# Two Helices Against a Lipocalin-like Strand Surface: An Annotated Walk-through

The target is a lipocalin-like domain-containing protein from Mucilaginibacter. Its binding site poses a mixed chemical problem: greasy side chains sit close to a crowd of positive charges, among polar strand residues. A binder has to bury the first, pair with the second, and avoid spoiling one while serving the other.

No assay stands behind this account: a structure prediction model supplied both the complexes and the verdicts on them.

Target sequence: MKTILKIILLPISLWTACTSNKTTGFTPGTYVNHAESTYSVADDTLKISADYQITRRTTYHRTNGQPKHLTKHFTGVWDENKQVLTLTQTGTVLLFRPAEKTLLLGNSIYRKIN

Starting binder, a 67-residue minibinder: DDSEEEEMEQDLRDIMREFDDARAELRAVLASGASSGGSSEARALIAKMKGLLDDYHILYKRINGMD

Modelled complex:
Amino acid sequence: MKTILKIILLPISLWTACTSNKTTGFTPGTYVNHAESTYSVADDTLKISADYQITRRTTYHRTNGQPKHLTKHFTGVWDENKQVLTLTQTGTVLLFRPAEKTLLLGNSIYRKIN
Amino acid sequence: DDSEEEEMEQDLRDIMREFDDARAELRAVLASGASSGGSSEARALIAKMKGLLDDYHILYKRINGMD
């Protein structure tokens, strides 16, 4: 059974699997969305920690209006199979698309910037 | 803060009021011996209403989108 010894001597393949960026790290980070209308500009930032705390910072102003800021905090529960983070306070769902470096909040696309 | 959130909610109410005003103006333009659907005044009011609706939905999502 010489083939078995070669398999046992390849624990390095586990190290190769451990180099995948997907195992521990995509969902935490900072995600942004920018929106404009004829009459307003809005920016939104979602900061997601490794323990799935979410800070949302929104900036909004109407054309020629004063900029306004709103900050809210949420806690999320991660579902690895569905690639979603569900907010415990509200049941809102964030869908993560690692290959595209985005998340979806309803129809809104947030792009990961770090 | 609560005061900036209230100012954003006031902006939301202002957008609704502006939309309703534009809609009333459009109804008056159409009723006054209605030109074809291609009149420049009617088109401008329709475009204004679309812009206000887009603004409303953006702001609504910023205030309430994760609530």
């Amino acid at each position: 059974m010489k083939t078995i010894l070669k398999i046992i001597l390849l624990p390095i393949s586990l190290w190769t699997a451990c180099t995948s960026n997907k195992t521990t790290g995509f969902t935490p980070g900072t995600y942004v969305n920018h929106a404009e209308s004829t009459y307003s500009v809005a920016d939104d930032t979602l900061k997601i920690s490794a323990d799935y705390q979410i800070t949302r910072r929104t900036t909004y102003h109407r054309t020629n209006g004063q900029p306004k800021h709103l900050t809210k905090h949420f806690t999320g529960v991660w579902d690895e199979n569905k690639q979603v983070l569900t907010l415990t306070q509200t049941g809102t769902v964030l869908l993560f698309r690692p290959a595209e470096k985005t998340l979806l909040l309803g129809n809104s696309i947030y792009r990961k910037i770090n | 803060d609560d005061s900036e959130e209230e100012e954003m909610e006031q902006d939301l109410r202002d957008i609704m009021r502006e939309f309703d005003d534009a809609r009333a103006e459009l109804r008056a333009v159409l009723a006054s011996g209605a030109s074809s659907g291609g009149s420049s005044e009617a088109r401008a009011l329709i475009a204004k209403m679309k812009g206000l609706l887009d603004d409303y939905h953006i702001l609504y999502k910023r205030i309430n989108g994760m609530d």

On the target, L46, F74, L87 and L105 form a greasy patch, with R56 beside it. K68, L70 and K72 line another stretch, and Y39 and Y60 offer aromatic surfaces. The starting binder laid two helices over this site. Helix 1 supplied acids and M8; helix 2 supplied L52, D55, I58, L59 and R62, and the loop after it ended in M66 and D67. Each variant below was compared with the template, the best design so far.

## 1. E7D and M66A

The first edits shortened an acid in helix 1 and trimmed the loop methionine. Binder E7 lay against target K68. M66 filled the greasy patch, touching L46, R56, F74, L87 and L105, while its backbone hydrogen-bonded to T90 and T92.

The pair was predicted to destabilize the complex, so the template stood. D7 kept its contact with K68, but A66 only grazed T92 and L105. Alanine's small side chain probably left the greasy patch poorly filled, although the two edits were not tested apart.

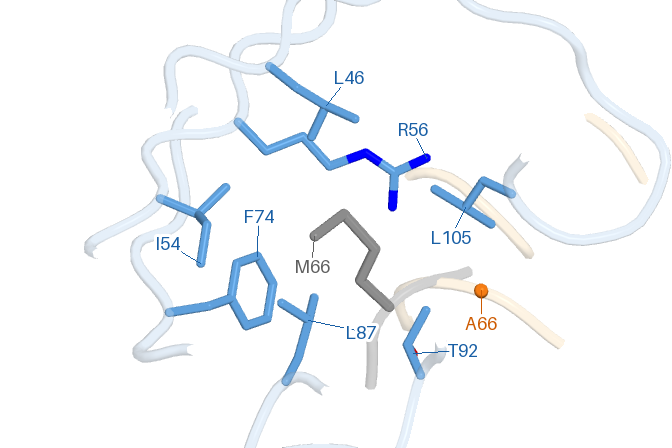
Close-up of M66A, with the old side chain in gray, the new one in orange and target residues L46, I54, R56, F74, L87, T92 and L105 in blue. These views use one predicted model apiece and draw its polar contacts as dashes; some don't hold up in repeat predictions, and the text doesn't count them.

## 2. L59Y and G65L

L59, in helix 2, rested on target Y60. G65, in the loop, made only slight contact with R56, T92 and L105. The edits put a larger, aromatic side chain at the first position and a greasy one at the second.

This variant was predicted to destabilize the complex strongly, and the template was kept. The model could not place the binder dependably, so there were no new contacts to interpret. Nor can the loss be assigned to either edit.

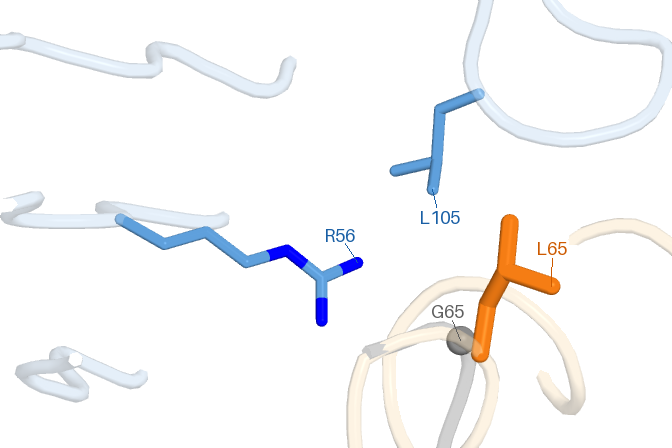
Close-up of G65L, with target residues R56 and L105.

## 3. G51Y and D67G

G51, in helix 2, brushed S37, T38 and Y39 on the target. D67, at the loop's end, formed a salt bridge with K72. One edit added an aromatic ring; the other removed a charge.

Together they were predicted to leave stability about unchanged, and neither was carried forward. Y51 settled against T38 and Y39, while G67 kept only faint contact with K72 and T90. I58 also lost its contact with S37. The new aromatic contact may have offset the missing salt bridge, but the pair cannot show this directly.

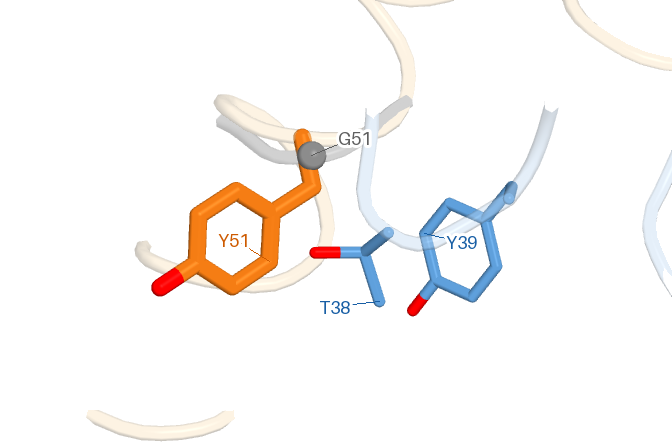
Close-up of G51Y, with target residues T38 and Y39.

## 4. D11E and K48W

D11, in helix 1, touched Y60 and formed a salt bridge with K68. K48, in helix 2, sat at the edge of Y39. The edits lengthened the acid and replaced the lysine with a large aromatic residue.

A strong destabilization of the complex was predicted, leaving the template as it was. No reliable placement emerged for either new side chain. Glutamate keeps the negative charge, so charge alone does not account for the result, and the contacts cannot say which edit did the harm.

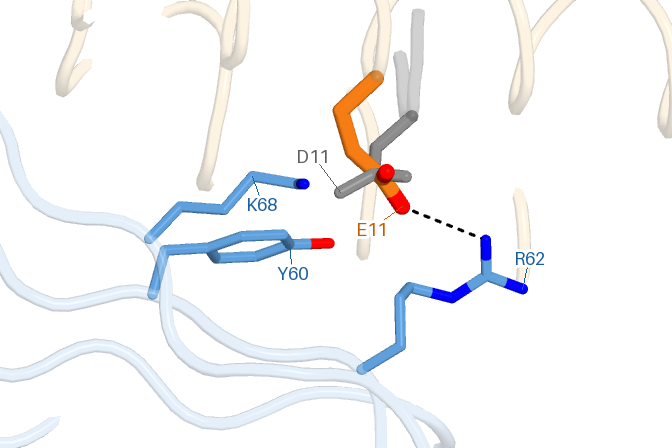
Close-up of D11E, with target residues Y60, R62 and K68.

## 5. M8D and K48F

M8, in helix 1, covered K68 and L70. K48 again had only marginal contact with Y39. Here the methionine became an acid and the lysine a phenylalanine.

The variant was predicted to be strongly destabilizing for the complex, and the template did not change. Its binding position was again too uncertain to read contacts from. Aspartate could in principle attract K68, but it is a poor partner for greasy L70, which may have contributed. K48F remains an equally untested suspect.

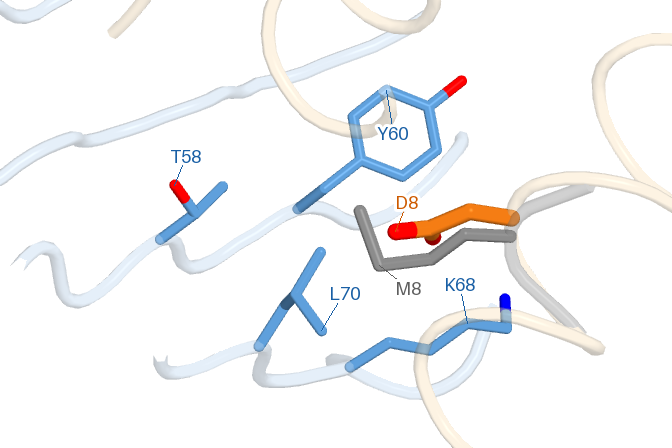
Close-up of M8D, the variant laid onto the earlier design's pose, with target residues T58, Y60, K68 and L70.

## 6. L52Q and M66Q

Two greasy residues became polar glutamines. L52, in helix 2, had lain on Y39; M66 had occupied the patch around F74 and L87, with backbone hydrogen bonds to T90 and T92.

The complex was predicted to be destabilized, so both original residues stayed. Q52 kept a trace of contact with Y39, and Q66 just reached T92 and L105. Binder R62 gained a salt bridge with D44 but lost its contact with A42. Polar side chains probably suited these greasy contacts less well, though the shares of the two edits are unknown.

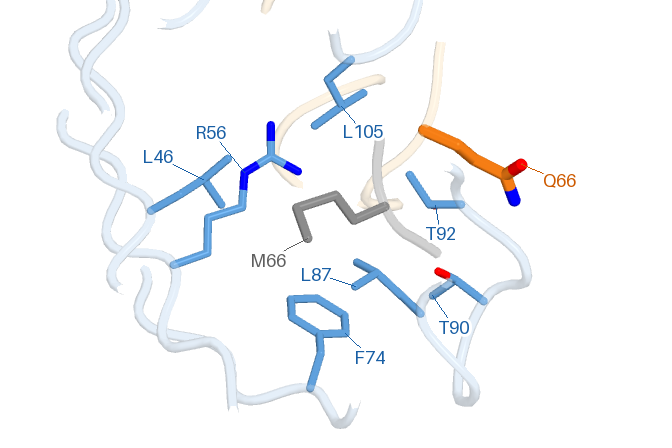
Close-up of M66Q, with target residues L46, R56, F74, L87, T90, T92 and L105.

## 7. E5R and M8F

In helix 1, E5 touched L70 and formed a salt bridge with K72, while M8 covered K68 and L70. The edits reversed the first residue's charge and made the second aromatic.

This combination, too, was predicted to destabilize the complex, and the template was retained. F8 reached more of the target, touching T58, Y60, K68, H69 and L70. R5, however, now faced K72 with like charge, and E4 lost its hydrogen bond to the backbone of H69. Repulsion at K72 is a plausible reason, but F8 was not tested alone.

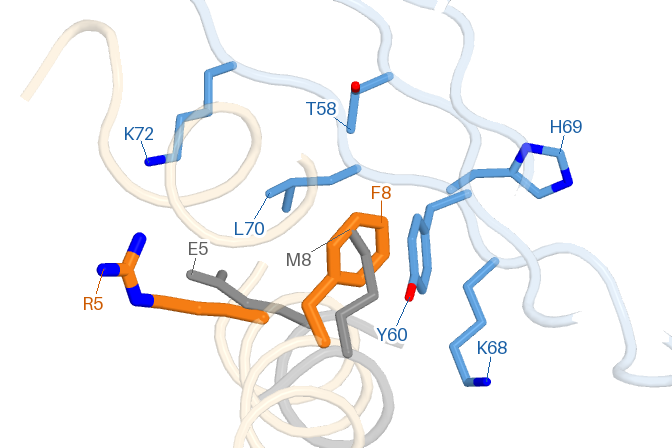
Close-up of M8F and E5R, with target residues T58, Y60, K68, H69, L70 and K72.

## 8. G65D and D67Q

These loop edits introduced an acid at one position and neutralized one at another. G65 had only light contact with R56, T92 and L105; D67 had its salt bridge with K72.

The variant was predicted to stabilize the complex, and both edits entered the template. D65 formed a salt bridge with R56 and touched L105. Q67 stayed loosely near K72, T90 and T92. K61 gained a hydrogen bond to N107, while I63 lost its backbone hydrogen bond to K72. Placing a negative charge beside R56 likely helped, though the pair was not separated.

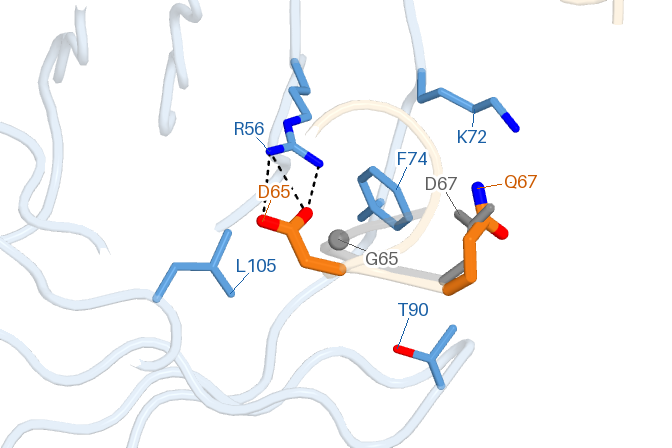
Close-up of G65D and D67Q, with target residues R56, K72, F74, T90 and L105.

## 9. M8L and Y56F

M8 now covered K68, H69 and L70. Y56, in helix 2, had no steady contact with the target. One edit exchanged greasy side chains; the other removed a hydroxyl group.

Stabilization of the complex was predicted, and L8 and F56 were carried forward. L8 touched Y60, K68 and L70. E4 moved its hydrogen bond from the backbone of H69 to that of T71 and gained contact with L70, which E5 gave up. D11 also touched K68. These modest exchanges do not clearly explain the gain, nor do they divide it between the edits.

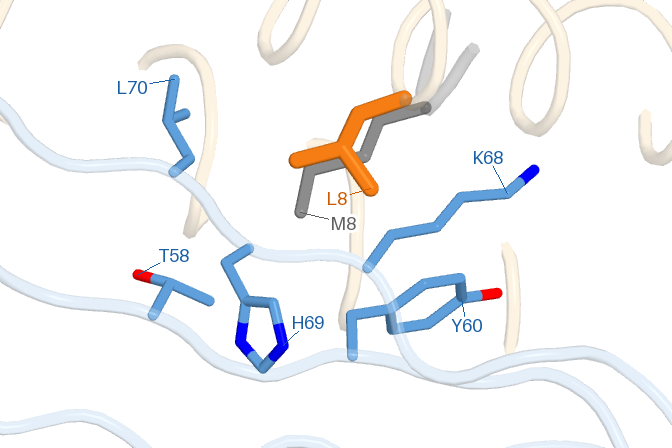
Close-up of M8L, with target residues T58, Y60, K68, H69 and L70.

## 10. M66I and Q67K

M66 still filled the greasy patch, its backbone now hydrogen-bonded to T90 alone. Q67 hovered near K72, T90 and T92. The edits substituted a branched greasy residue and a positive charge.

The outcome was a predicted destabilization of the complex, and the template held. I66 touched R56, F74, L87, T92 and L105, but lost L46 and the backbone hydrogen bond to T90. K67 barely met T90. Isoleucine's shorter side chain may have filled the patch less completely; K67's share is unresolved.

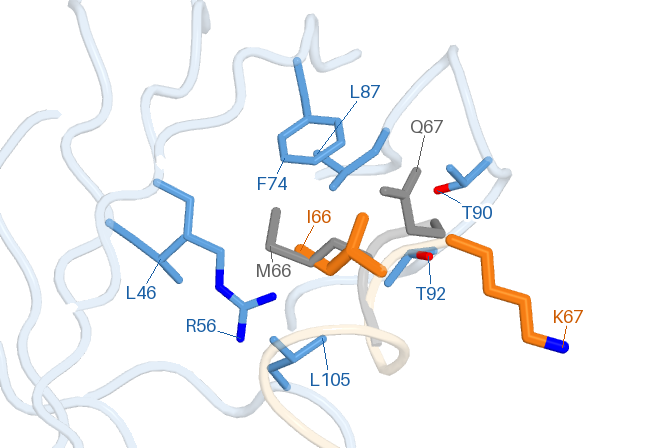
Close-up of M66I and Q67K, with target residues L46, R56, F74, L87, T90, T92 and L105.

## 11. I63W

This single edit placed a large aromatic residue in helix 2, where I63 had only slight contact with L70.

It was predicted to destabilize the complex strongly, and I63 was kept. W63 found no steady partner on the target, and L8 lost its contacts with K68 and L70. D11 gained a hydrogen bond to Y60, and D55 exchanged its own bond to Y60 for bonds to S37 and the backbone of S40. Tryptophan was probably too bulky here, disturbing the neighboring helix 1 contacts.

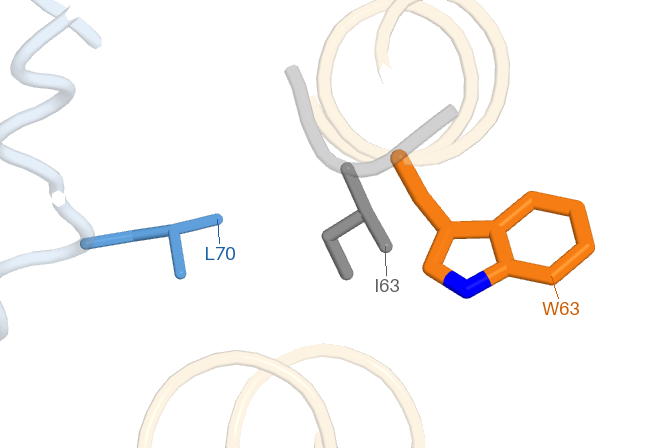
Close-up of I63W, with target residue L70.

## 12. R62F and D65R

Binder R62, in helix 2, hydrogen-bonded to N33, formed a salt bridge with D44 and touched D44 and T58. Its backbone hydrogen-bonded to R56, despite the like charge nearby. D65 formed a salt bridge with R56 and touched L105. The edits removed one positive charge and added another nearby.

Predicted stability barely moved, and neither edit was adopted. F62 lay against A35, A42, D44 and T58, keeping its backbone bond. R65 hydrogen-bonded to N33, S108 and Y110, and formed a salt bridge with D44. R65 may have compensated for the lost arginine by taking over its links to N33 and D44.

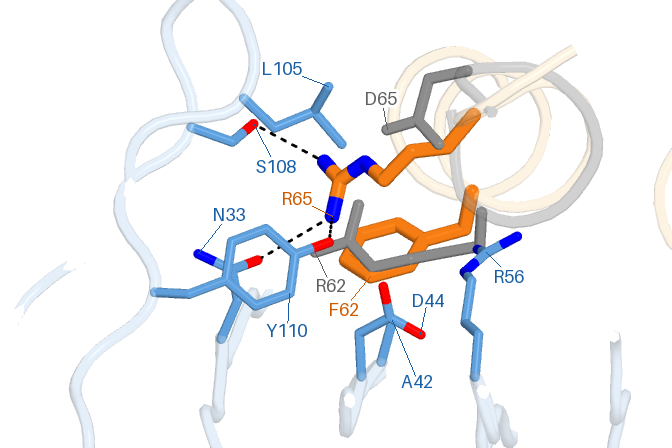
Close-up of R62F and D65R, with target residues N33, A42, D44, R56, L105, S108 and Y110.

## 13. D54M and R62M

D54, in helix 2, lightly touched S37. Binder R62 had the same contacts with N33, D44, T58 and R56 as before. Methionine replaced both.

The variant was predicted to destabilize the complex, so the template remained. M54 lay against S37. M62 touched A42, D44 and T58 and retained its backbone bond to R56, but lost the links to N33 and D44's charge. Uncharged methionine could not replace that salt bridge, a likely contributor to the loss, although D54M came with it.

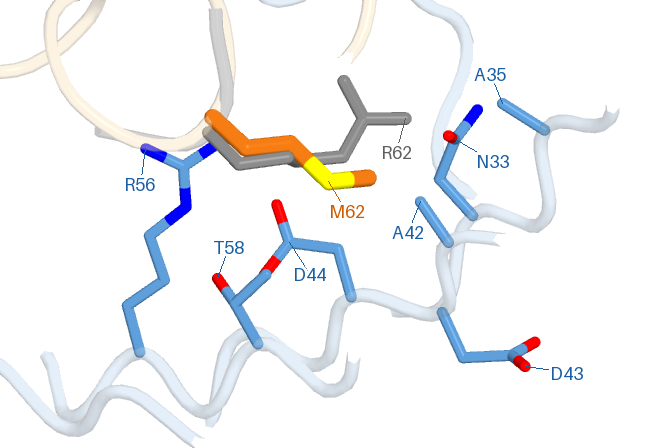
Close-up of R62M, with target residues N33, A35, A42, D43, D44, R56 and T58.

## 14. I58M

I58, in helix 2, touched A35, E36 and S37. The only edit replaced it with methionine, a longer, unbranched greasy residue.

It was predicted to stabilize the complex, and M58 joined the template. The new side chain still met A35, E36 and S37, and also reached S40, V41, A42 and Y60. D55 gained hydrogen bonds to S37 and the backbone of T38, but lost its links to Y60 and target R62. The longer side chain's wider greasy contact probably outweighed those losses.

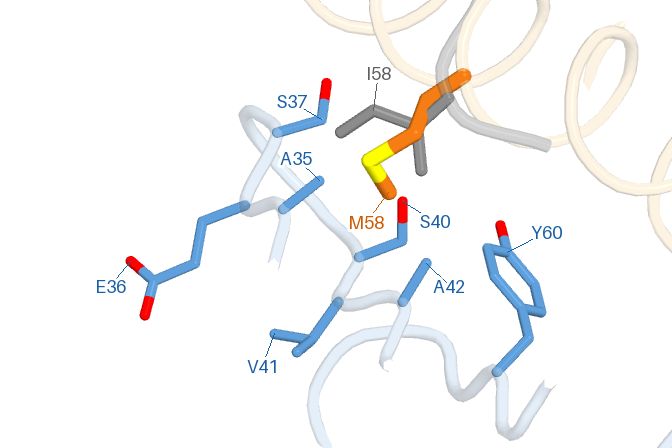
Close-up of I58M, with target residues A35, E36, S37, S40, V41, A42 and Y60.

## 15. D54Q and M66D

D54 lightly touched S37 and T38. M66 remained in the greasy patch, with its backbone bonded to T90. The edits neutralized the first residue and gave the second a charge.

The complex was predicted to be destabilized, and the template was left alone. Q54 hydrogen-bonded to T38, but D66 had no steady contact. D65 gained a salt bridge with K72, while E5 lost its own. A charged side chain was probably unsuited to the greasy patch, though D54Q was not tested separately.

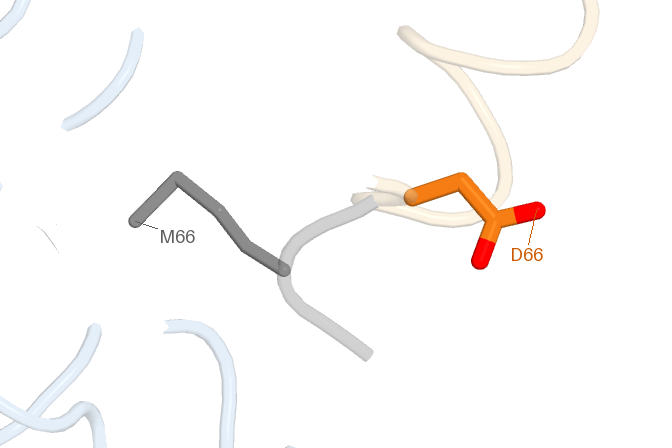
Close-up of M66D, the old binder laid onto the new pose, with no target residue close enough to be drawn.

## 16. L52F

L52, in helix 2, lay against Y39. This lone edit replaced one greasy side chain with a larger, aromatic one.

Little change in the complex's stability was predicted, and L52 stayed. F52 covered the same tyrosine. Both residues are greasy, which may be why either served.

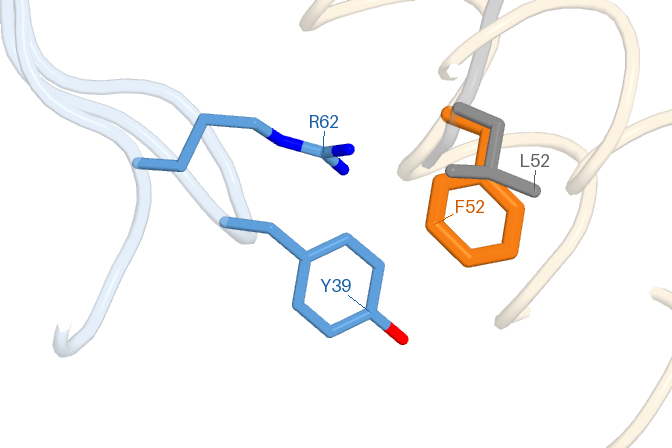
Close-up of L52F, with target residues Y39 and R62.

## The final design

The best design was therefore the template that gained M58, carrying G65D, D67Q, M8L, Y56F and I58M. Overall, it was predicted to be far more stable in complex than the starting design.

Final binder: DDSEEEELEQDLRDIMREFDDARAELRAVLASGASSGGSSEARALIAKMKGLLDDFHMLYKRINDMQ

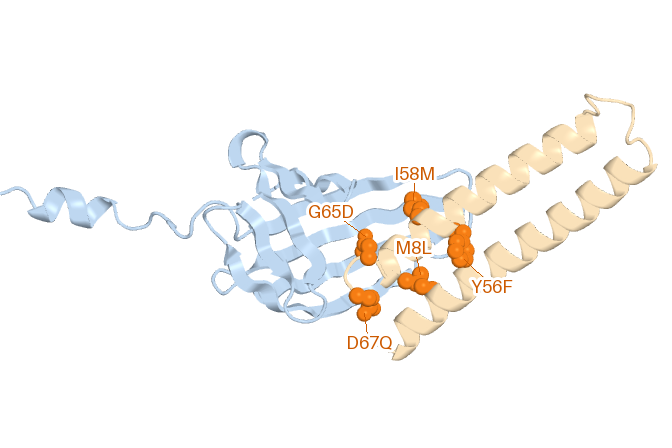
The whole final complex, with the target in pale blue, the binder in pale orange and the side chains that differ from the start as orange spheres.

## What this target wants from a binder

The predictions favored a long, flexible greasy residue at binder position 66, facing L46, F74, L87 and L105. Alanine, glutamine, isoleucine and aspartate all accompanied losses there, though always beside another edit. Position 58 gave the clearest lesson: methionine alone improved on isoleucine. Position 8 favored leucine in a paired edit, while position 52 accepted leucine or phenylalanine against Y39.

Charge needed matching to place. Predictions supported an acid at position 5 facing K72 and one at 65 facing R56. Arginine at 62 suited N33 and D44; its loss was tolerated when R65 took over those links. Position 67 seemed less demanding, since its salt bridge could go without a predicted penalty in two paired variants.

The clearest thing to avoid was tryptophan at position 63, which failed alone. Polar residues in the greasy patch and a positive charge facing K72 also looked unfavorable, with the doubt that paired edits leave. Changes at positions 11, 48 and 59 call for caution, because their separate effects remain unknown.